Nanobody substitutions against the ribonuclease P protein

The target was the protein component of ribonuclease P from Actinomycetes.

Target sequence: MLPASNRLRRSDDFRRAVRAGRRAGRRAVVVHLLPGAGTDDTVRSDPARVGFVVNKAVGNAVLRNRVHRRLRAVMAARLPDLPAGSMIVVRALPSAASASYDELVTDVDGALSRLSGIR

Starting nanobody, numbered sequentially along the chain: QVQLQESGGGLVQAGGSLRLSCAVSGITGNIGIAYWYRQAPGKQRELVAIIFSSGYTNYADSAKGRFTISRDNTKNTVYLQMDNLKPEDTAVYYCNANFKGRSYWGQGTQVTVSS

In silico complex, binder last:
């Protein structure tokens, strides 16, 4: 569902996005966004890359896998909205285990809206 | 060649309405996130409204309740309906849209609201 070219894989990249990126928190998720260098001045840059953090605070492996799969689907549908060259990390909070799919969508959209520059 | 062309600006009395359009040409497929910005003389360009490819919207405080952003993906066009216009809404309005990860700007359309 999420293409391989849009997957964030390196632990260093996760750390950079979390440490240096802008952050927006919602009930079920926190989204970090680190823009790519020179995105508004360059003709081309690499595709946006998305990573997920679903740790043991969310629940057992079955719950974590379900939450991860759902968040991957939510973000795959939003790839057209993401800036080229950016790195995005979506962290599931414990409430993500009990959130409906629509609640996850609402939270992700709200976080992305905050990160797009509206106060 | 991706091009954004705004239209629908003009002169209107306070309390009136205008509908801006931003037609995107030169693409195959759908635009991603789109924005309306405005810039008044002597001021910095400010973000007015956002619409995501999903249809999710958000607005600057100055626009909430009066402006509505929308999109028509079959026409690759983004709209800004502006109601209850005030003199402080006078500005050049710019659309900005993302296509395949790159951001594109229109040339702007003048909106003038007389008291």
């Amino acid at each position: 569902m999420l293409p391989a070219s849009n997957r964030l894989r390196r632990s260093d990249d996760f750390r950079r996005a979390v440490r240096a990126g802008r952050r927006a928190g919602r009930r079920a998720v926190v989204v970090h966004l680190l823009p790519g260098a020179g995105t508004d001045d360059t003709v081309r840059s690499d595709p946006a890359r998305v990573g997920f953090v679903v740790n043991k605070a969310v629940g057992n492996a079955v719950l974590r896998n379900r939450v991860h799969r759902r968040l991957r689907a939510v973000m795959a549908a939003r790839l057209p909205d993401l800036p080229a060259g950016s790195m995005i990390v979506v962290r599931a909070l414990p409430s993500a285990a009990s959130a409906s799919y629509d609640e996850l969508v609402t939270d992700v959209d709200g976080a992305l809206s905050r990160l797009s520059g509206i106060r | 060649q991706v091009q954004l062309q705004e239209s629908g600006g003009g002169l209107v009395q306070a309390g009136g309405s205008l509908r801006l359009s931003c037609a995107v040409s030169g693409i195959t497929g759908n635009i991603g996130i789109a924005y309306w910005y405005r810039q008044a003389p002597g001021k910095q360009r400010e973000l007015v409204a956002i619409i995501f490819s999903s249809g999710y919207t958000n607005y600057a405080d100055s626009a909430k309740g009066r402006f509505t952003i929308s999109r028509d993906n079959t026409k690759n066009t983004v709209y800004l309906q502006m109601d209850n216009l005030k003199p402080e809404d006078t500005a050049v309005y710019y659309c900005n849209a993302n296509f395949k990860g790159r951001s594109y700007w229109g040339q702007g359309t003048q909106v003038t609201v007389s008291s």

All structures and outcomes here were computed, so each ranking reflects a prediction rather than a measurement.

The first variant changed asparagine 98 to isoleucine in the binder's CDR3, and it ranked higher, becoming the parent sequence. Asn98 had hydrogen-bonded to the backbone of target Pro80, whereas Ile98 rested against Pro83 in a target loop. A compact hydrocarbon side chain probably suited that proline ring, even though binder Ile50 lost contact with target Ser116.

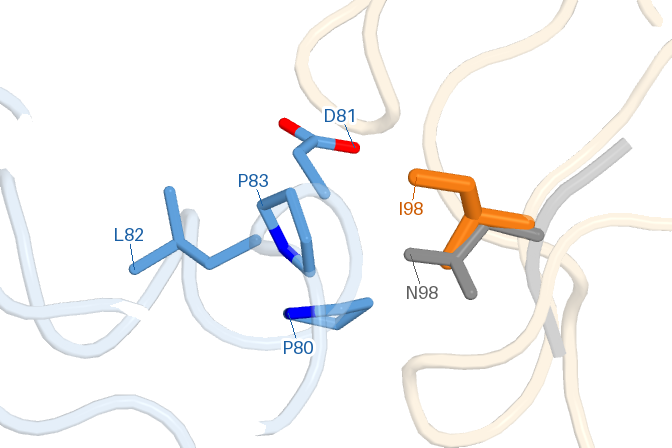
Asparagine 98 to isoleucine, with the old side chain in gray, the new one in orange and target Pro80 to Pro83 in blue. Here and below, any dashes link polar atoms that lie close in one sampled model; the discussion ignores those that don't recur across predictions.

Changing isoleucine 33 to arginine in CDR1 and isoleucine 50 to valine in CDR2 lowered predicted affinity. Arg33 kept the contacts with target Asp81 and added a hydrogen bond to its backbone, while Val50 still touched target Ile118. These contacts did not explain the decline.

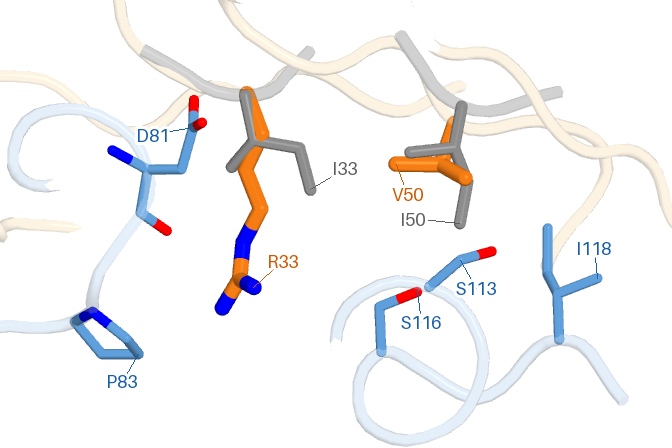
Isoleucine 33 to arginine and isoleucine 50 to valine, with target Asp81 and Ile118.

With phenylalanine 52 to tyrosine in CDR2, the design ranked far lower. Phe52 had lain against target Asp81, Leu112 and Ser113, all in helices. Tyr52 hydrogen-bonded to target Arg78 and Asp109, but in a different binding pose. The original site beside Leu112 may have had no room for a hydroxyl.

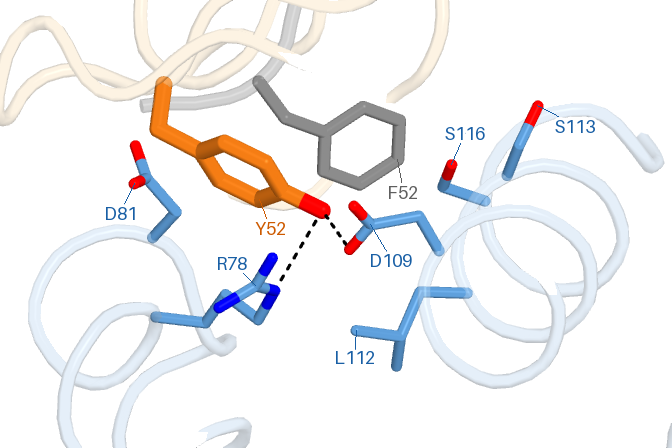
Phenylalanine 52 to tyrosine, with target Arg78, Asp81, Asp109 and Leu112.

Glycine 32 to serine in CDR1, combined with isoleucine 98 to arginine, was predicted to be strongly deleterious. Gly32 had only grazed target Pro80 and Asp81, and the variant could not be placed reliably. Either a side chain at binder position 32 or a charge beside target Pro83 could have been responsible.

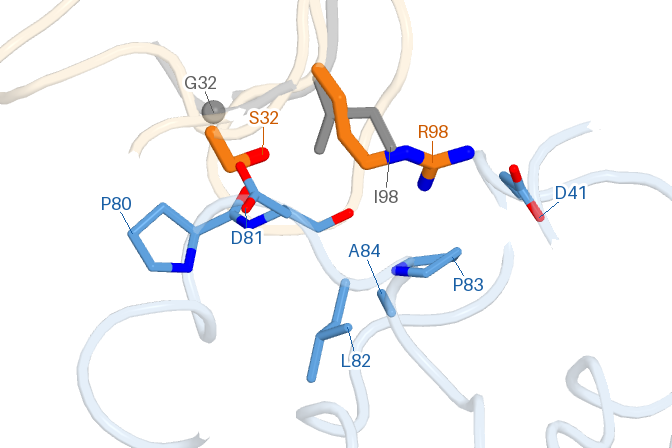
Glycine 32 to serine and isoleucine 98 to arginine, laid onto the parent's pose near target Pro80, Asp81 and Pro83.

Predicted affinity fell sharply with isoleucine 33 to tryptophan. Ile33 had leaned on target Asp81 and hydrogen-bonded to it through the binder's backbone. No dependable complex emerged with tryptophan, perhaps because its rigid double ring was too bulky.

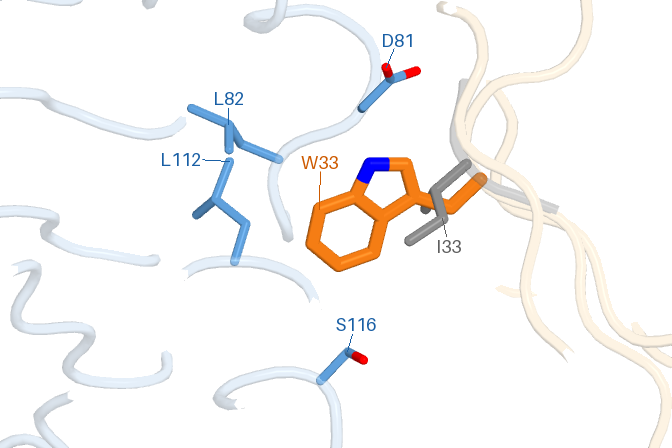
Isoleucine 33 to tryptophan, with target Asp81, Leu82 and Leu112.

A variant pairing glycine 32 to arginine with phenylalanine 52 to methionine ranked far lower. It put a long, charged side chain in CDR1 and removed the ring that had met target Leu112. Its position on the target was uncertain, and the two effects could not be separated.

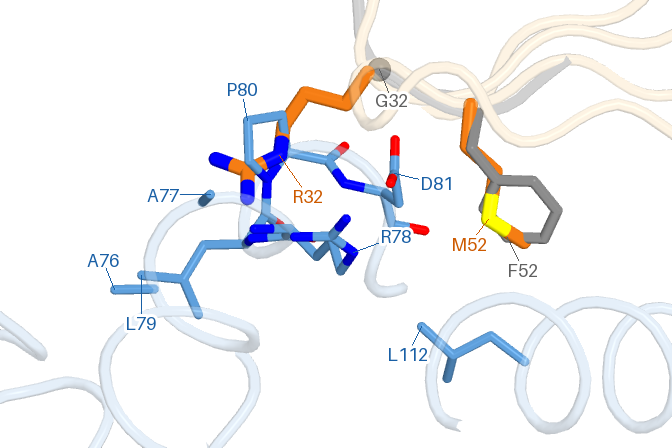
Glycine 32 to arginine and phenylalanine 52 to methionine, laid onto the parent's pose near target Pro80, Asp81 and Leu112.

Glycine 32 to threonine, together with tyrosine 56 to phenylalanine in CDR2, caused a large fall in predicted affinity. Tyr56 had rested on target Asp109, but the variant gave no trustworthy contacts to compare. Losing either glycine's backbone freedom or tyrosine's hydroxyl might have mattered.

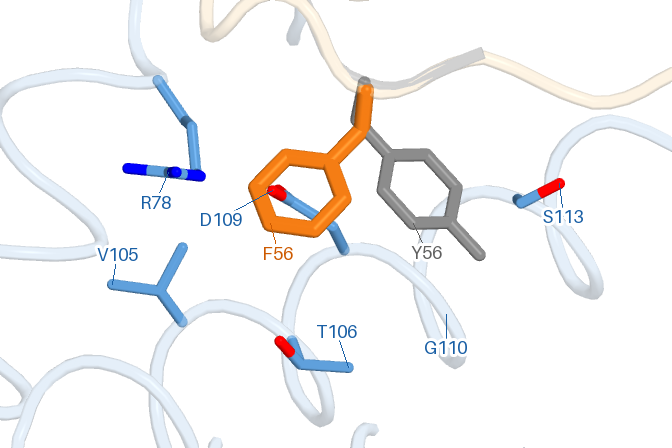
Tyrosine 56 to phenylalanine, laid onto the parent's pose near target Asp109, Gly110 and Ser113.

On its own, tyrosine 56 to glutamine ranked far lower. No convincing binding arrangement was found, suggesting that a flexible amide could not replace tyrosine against the target helix at Asp109.

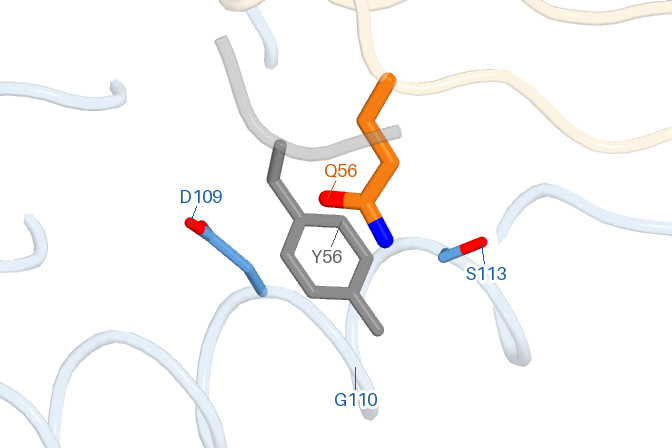
Tyrosine 56 to glutamine, with target Asp109, Gly110 and Ser113.

Phenylalanine 52 to asparagine was predicted to be highly deleterious, and it left the pose unresolved. A small polar side chain presumably could not cover the target surface around Leu112 as the phenyl ring had.

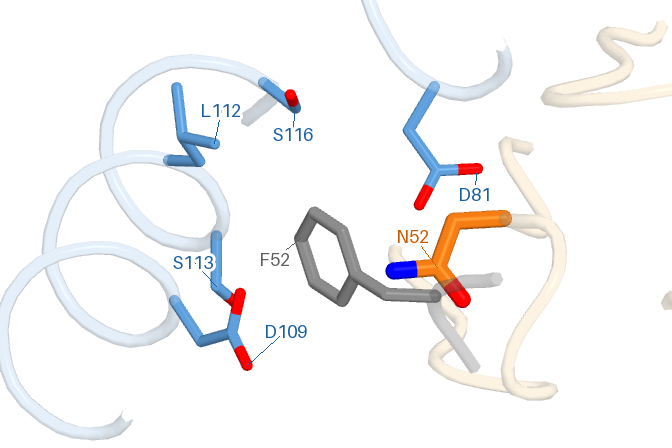
Phenylalanine 52 to asparagine, with target Asp81, Leu112 and Ser113.

Isoleucine 33 to tryptophan returned alongside tyrosine 59 to histidine in CDR2, and the pair ranked far lower. Tyr59 had only brushed target Ile118, and the new complex was too uncertain to interpret. Tryptophan alone had already produced a large drop, so little could be learned about histidine.

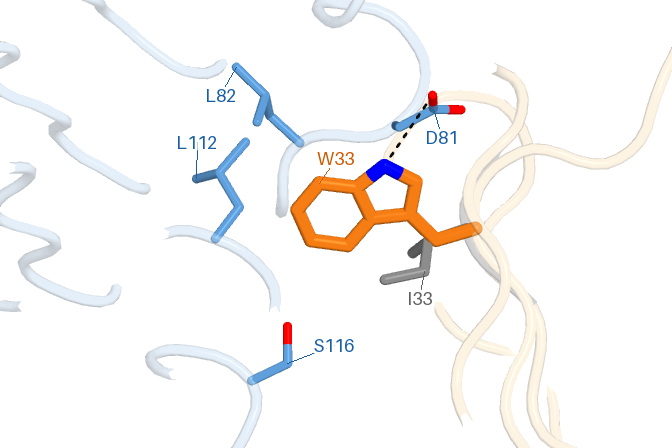
Isoleucine 33 to tryptophan, with target Asp81, Leu112 and Ser116.

Predicted affinity fell with serine 53 to asparagine in CDR2. Ser53 had hydrogen-bonded to target Asp81 through both backbone and side chain. Asn53 kept the backbone bond and lay against target Pro80. A polar amide on a nonpolar ring was probably poor compensation for the lost hydroxyl bond.

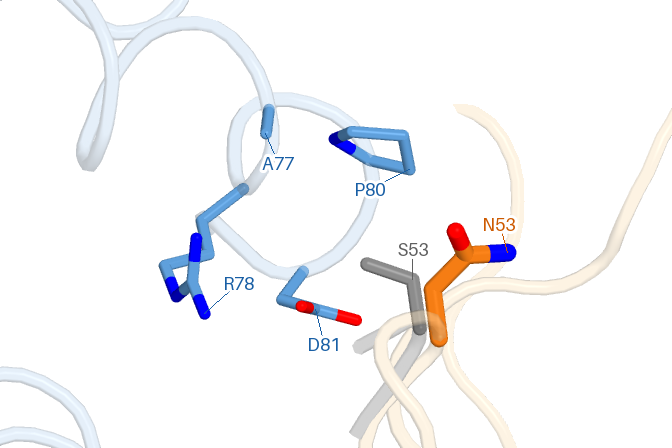
Serine 53 to asparagine, with target Pro80 and Asp81.

Asparagine 58 to aspartate in CDR2 ranked far higher and joined Ile98 in the parent sequence. Asp58 retained asparagine's hydrogen bond to target Ser113 and its contact with target Ile118. It also packed against Ser113 and formed a salt bridge with Arg119, the target's last residue. The likely advantage was a complementary charge gained with almost no change in shape.

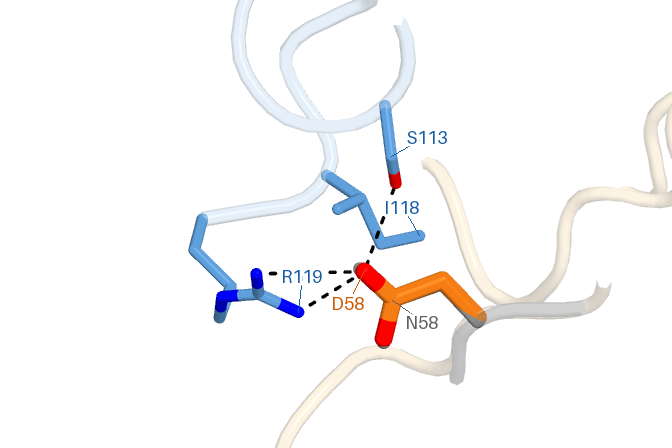
Asparagine 58 to aspartate, with target Ser113, Ile118 and Arg119.

Against this new parent sequence, serine 54 to asparagine in CDR2 plus isoleucine 98 to tyrosine ranked far lower. Ser54 had scarcely reached target Arg78 and Asp109, whereas Asn54 hydrogen-bonded to Asp109. Tyr98 still met target Pro83, so the contacts offered no clear reason for the drop.

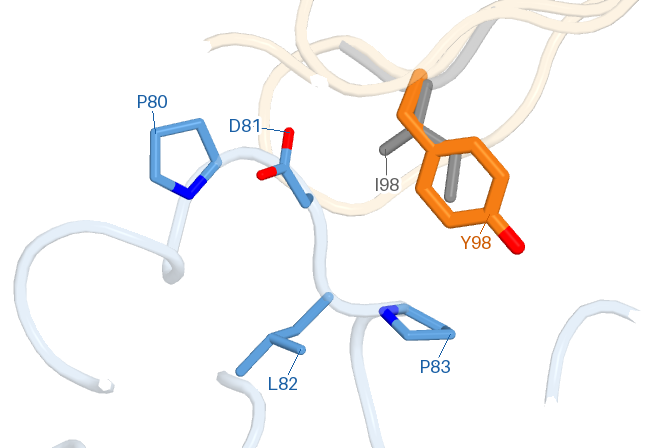
Isoleucine 98 to tyrosine, with target Pro80 to Pro83.

Combining serine 53 to arginine with isoleucine 98 to tyrosine cut predicted affinity steeply. Arg53 exchanged serine's hydrogen bonds to target Asp81 for a salt bridge, and Tyr98 touched target Asp81 as well as Pro83. Among other shifts, binder Phe52 lost contact with Asp81 and gained it with target Asp109. Tyr98 was a plausible contributor here and in the preceding variant, but it was never tested alone.

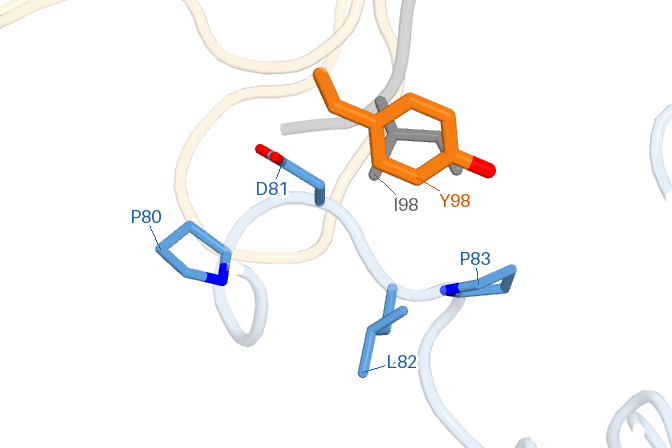
Isoleucine 98 to tyrosine, with target Asp81 and Pro83.

Tyrosine 56 to leucine, with glycine 101 to serine in CDR3, was predicted to be strongly deleterious. In the parent sequence, Tyr56 had contacted target Asp109, and Gly101 had hydrogen-bonded backbone to backbone with target Ala84. The variant had no reliable placement, possibly because the ring was gone or because serine distorted the loop.

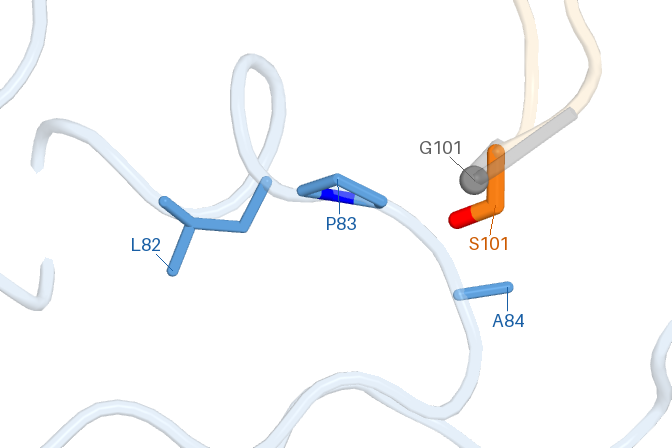
Glycine 101 to serine, with target Leu82, Pro83 and Ala84.

Predicted affinity rose with isoleucine 33 to alanine and, in CDR3, serine 103 to arginine, and both were carried forward. Ala33 preserved the backbone bond and packing with target Asp81. Arg103 just reached target Asp40 and Pro83, where serine had made no steady contact.

Elsewhere, binder framework residue Leu47 gained contacts with target Ser116 and Gly117, as did binder Ile50 with target Ser113. Target Arg119 lost its salt bridge to binder Asp58 but also left the vicinity of the like-charged binder Lys64. The smaller alanine may have let the surfaces settle closer, although this variant did not separate the substitutions.

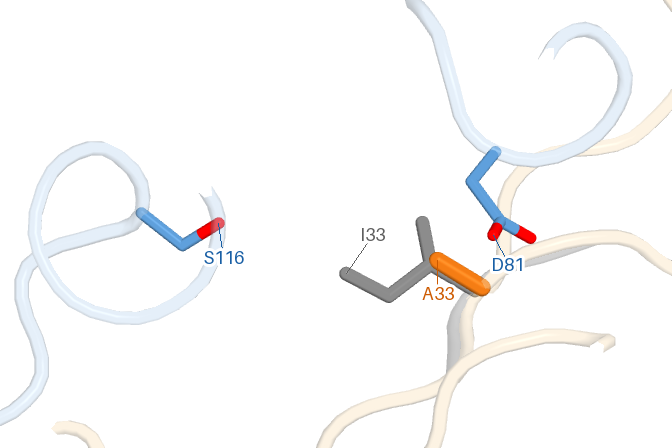
Isoleucine 33 to alanine, with target Asp81 and Ser116.

Serine 53 to isoleucine was predicted to be neutral and was not kept. Ile53 lost the side-chain hydrogen bond to target Asp81 but kept the backbone one and packed against target Pro80 and Asp81. Among other changes, binder Ser54 gained a hydrogen bond to target Asp109, while binder Asp61 lost its backbone bond to target Arg119. Nonpolar packing may have offset the missing hydroxyl in a way that asparagine could not.

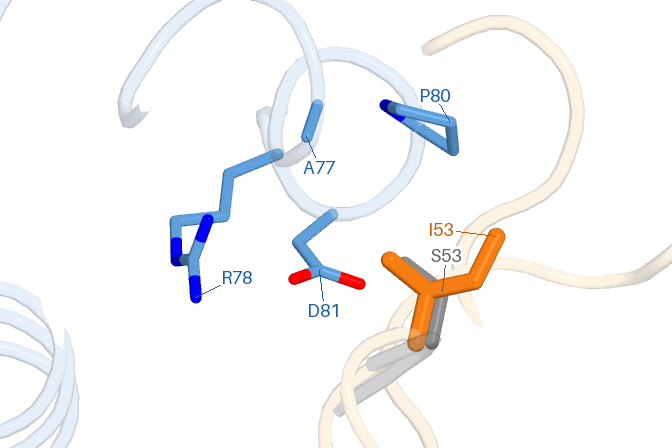
Serine 53 to isoleucine, with target Pro80 and Asp81.

Arginine 103 to glycine ranked about the same, leaving the parent sequence unchanged. The faint contacts with target Asp40 and Pro83 disappeared at no evident cost, which suggested that Ala33 had supplied most of the earlier gain.

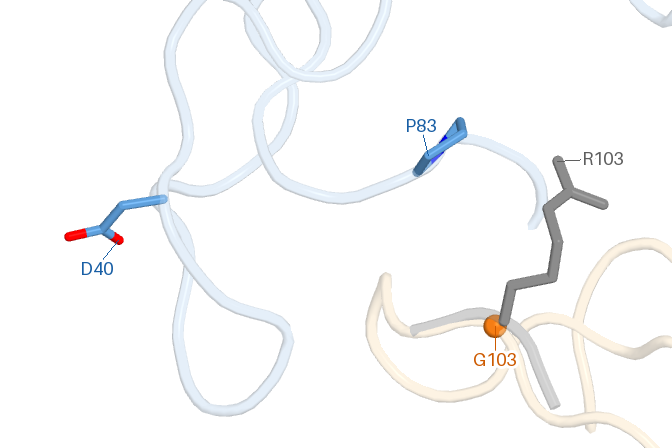
Arginine 103 to glycine, with target Asp40 and Pro83.

The best design overall carried isoleucine 33 to alanine, asparagine 58 to aspartate, asparagine 98 to isoleucine and serine 103 to arginine. It ranked far higher than the starting nanobody, and its interface was predicted with confidence.

Final sequence: QVQLQESGGGLVQAGGSLRLSCAVSGITGNIGAAYWYRQAPGKQRELVAIIFSSGYTDYADSAKGRFTISRDNTKNTVYLQMDNLKPEDTAVYYCNAIFKGRRYWGQGTQVTVSS

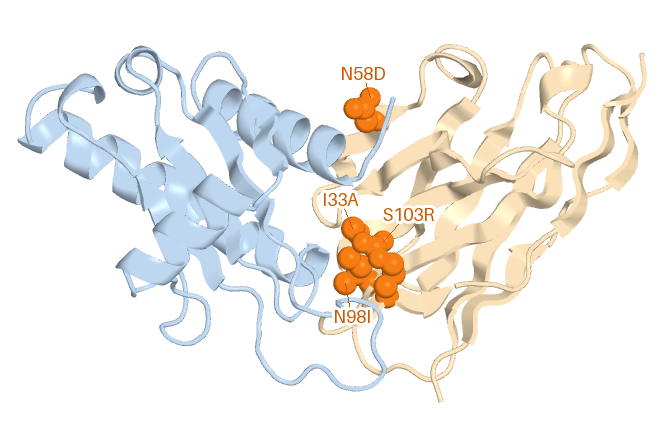
The whole final complex, with the target in pale blue, the binder in pale orange and the side chains that differ from the start as orange spheres.

The predictions favored a binder that engaged two stretches of the target. Along target Asp81 to Ala84, they favored small Ala33 and either serine or isoleucine at binder position 53, with both positions offering backbone hydrogen bonds to Asp81. The binder's hydrophobic Ile98 suited target Pro83, and its Gly101 paired with the backbone of target Ala84. Along target Asp109 to Arg119, the predictions favored the binder's aromatic Phe52 and Tyr56, supported by nonpolar Leu47 and Ile50 and the backbone of Asp61. Acidic Asp58 was preferred over asparagine beside target Ser113, although its salt bridge did not persist in the final design.

The predictions argued against tryptophan at binder position 33, tyrosine or asparagine at 52, asparagine at 53 and glutamine at 56. Replacing Gly32 or Gly101, or putting arginine or tyrosine at 98, also looked unfavorable, though only in paired substitutions. Added hydrogen bonds or salt bridges did not reliably raise predicted affinity, and the gains came from modest side chains that preserved the existing fit.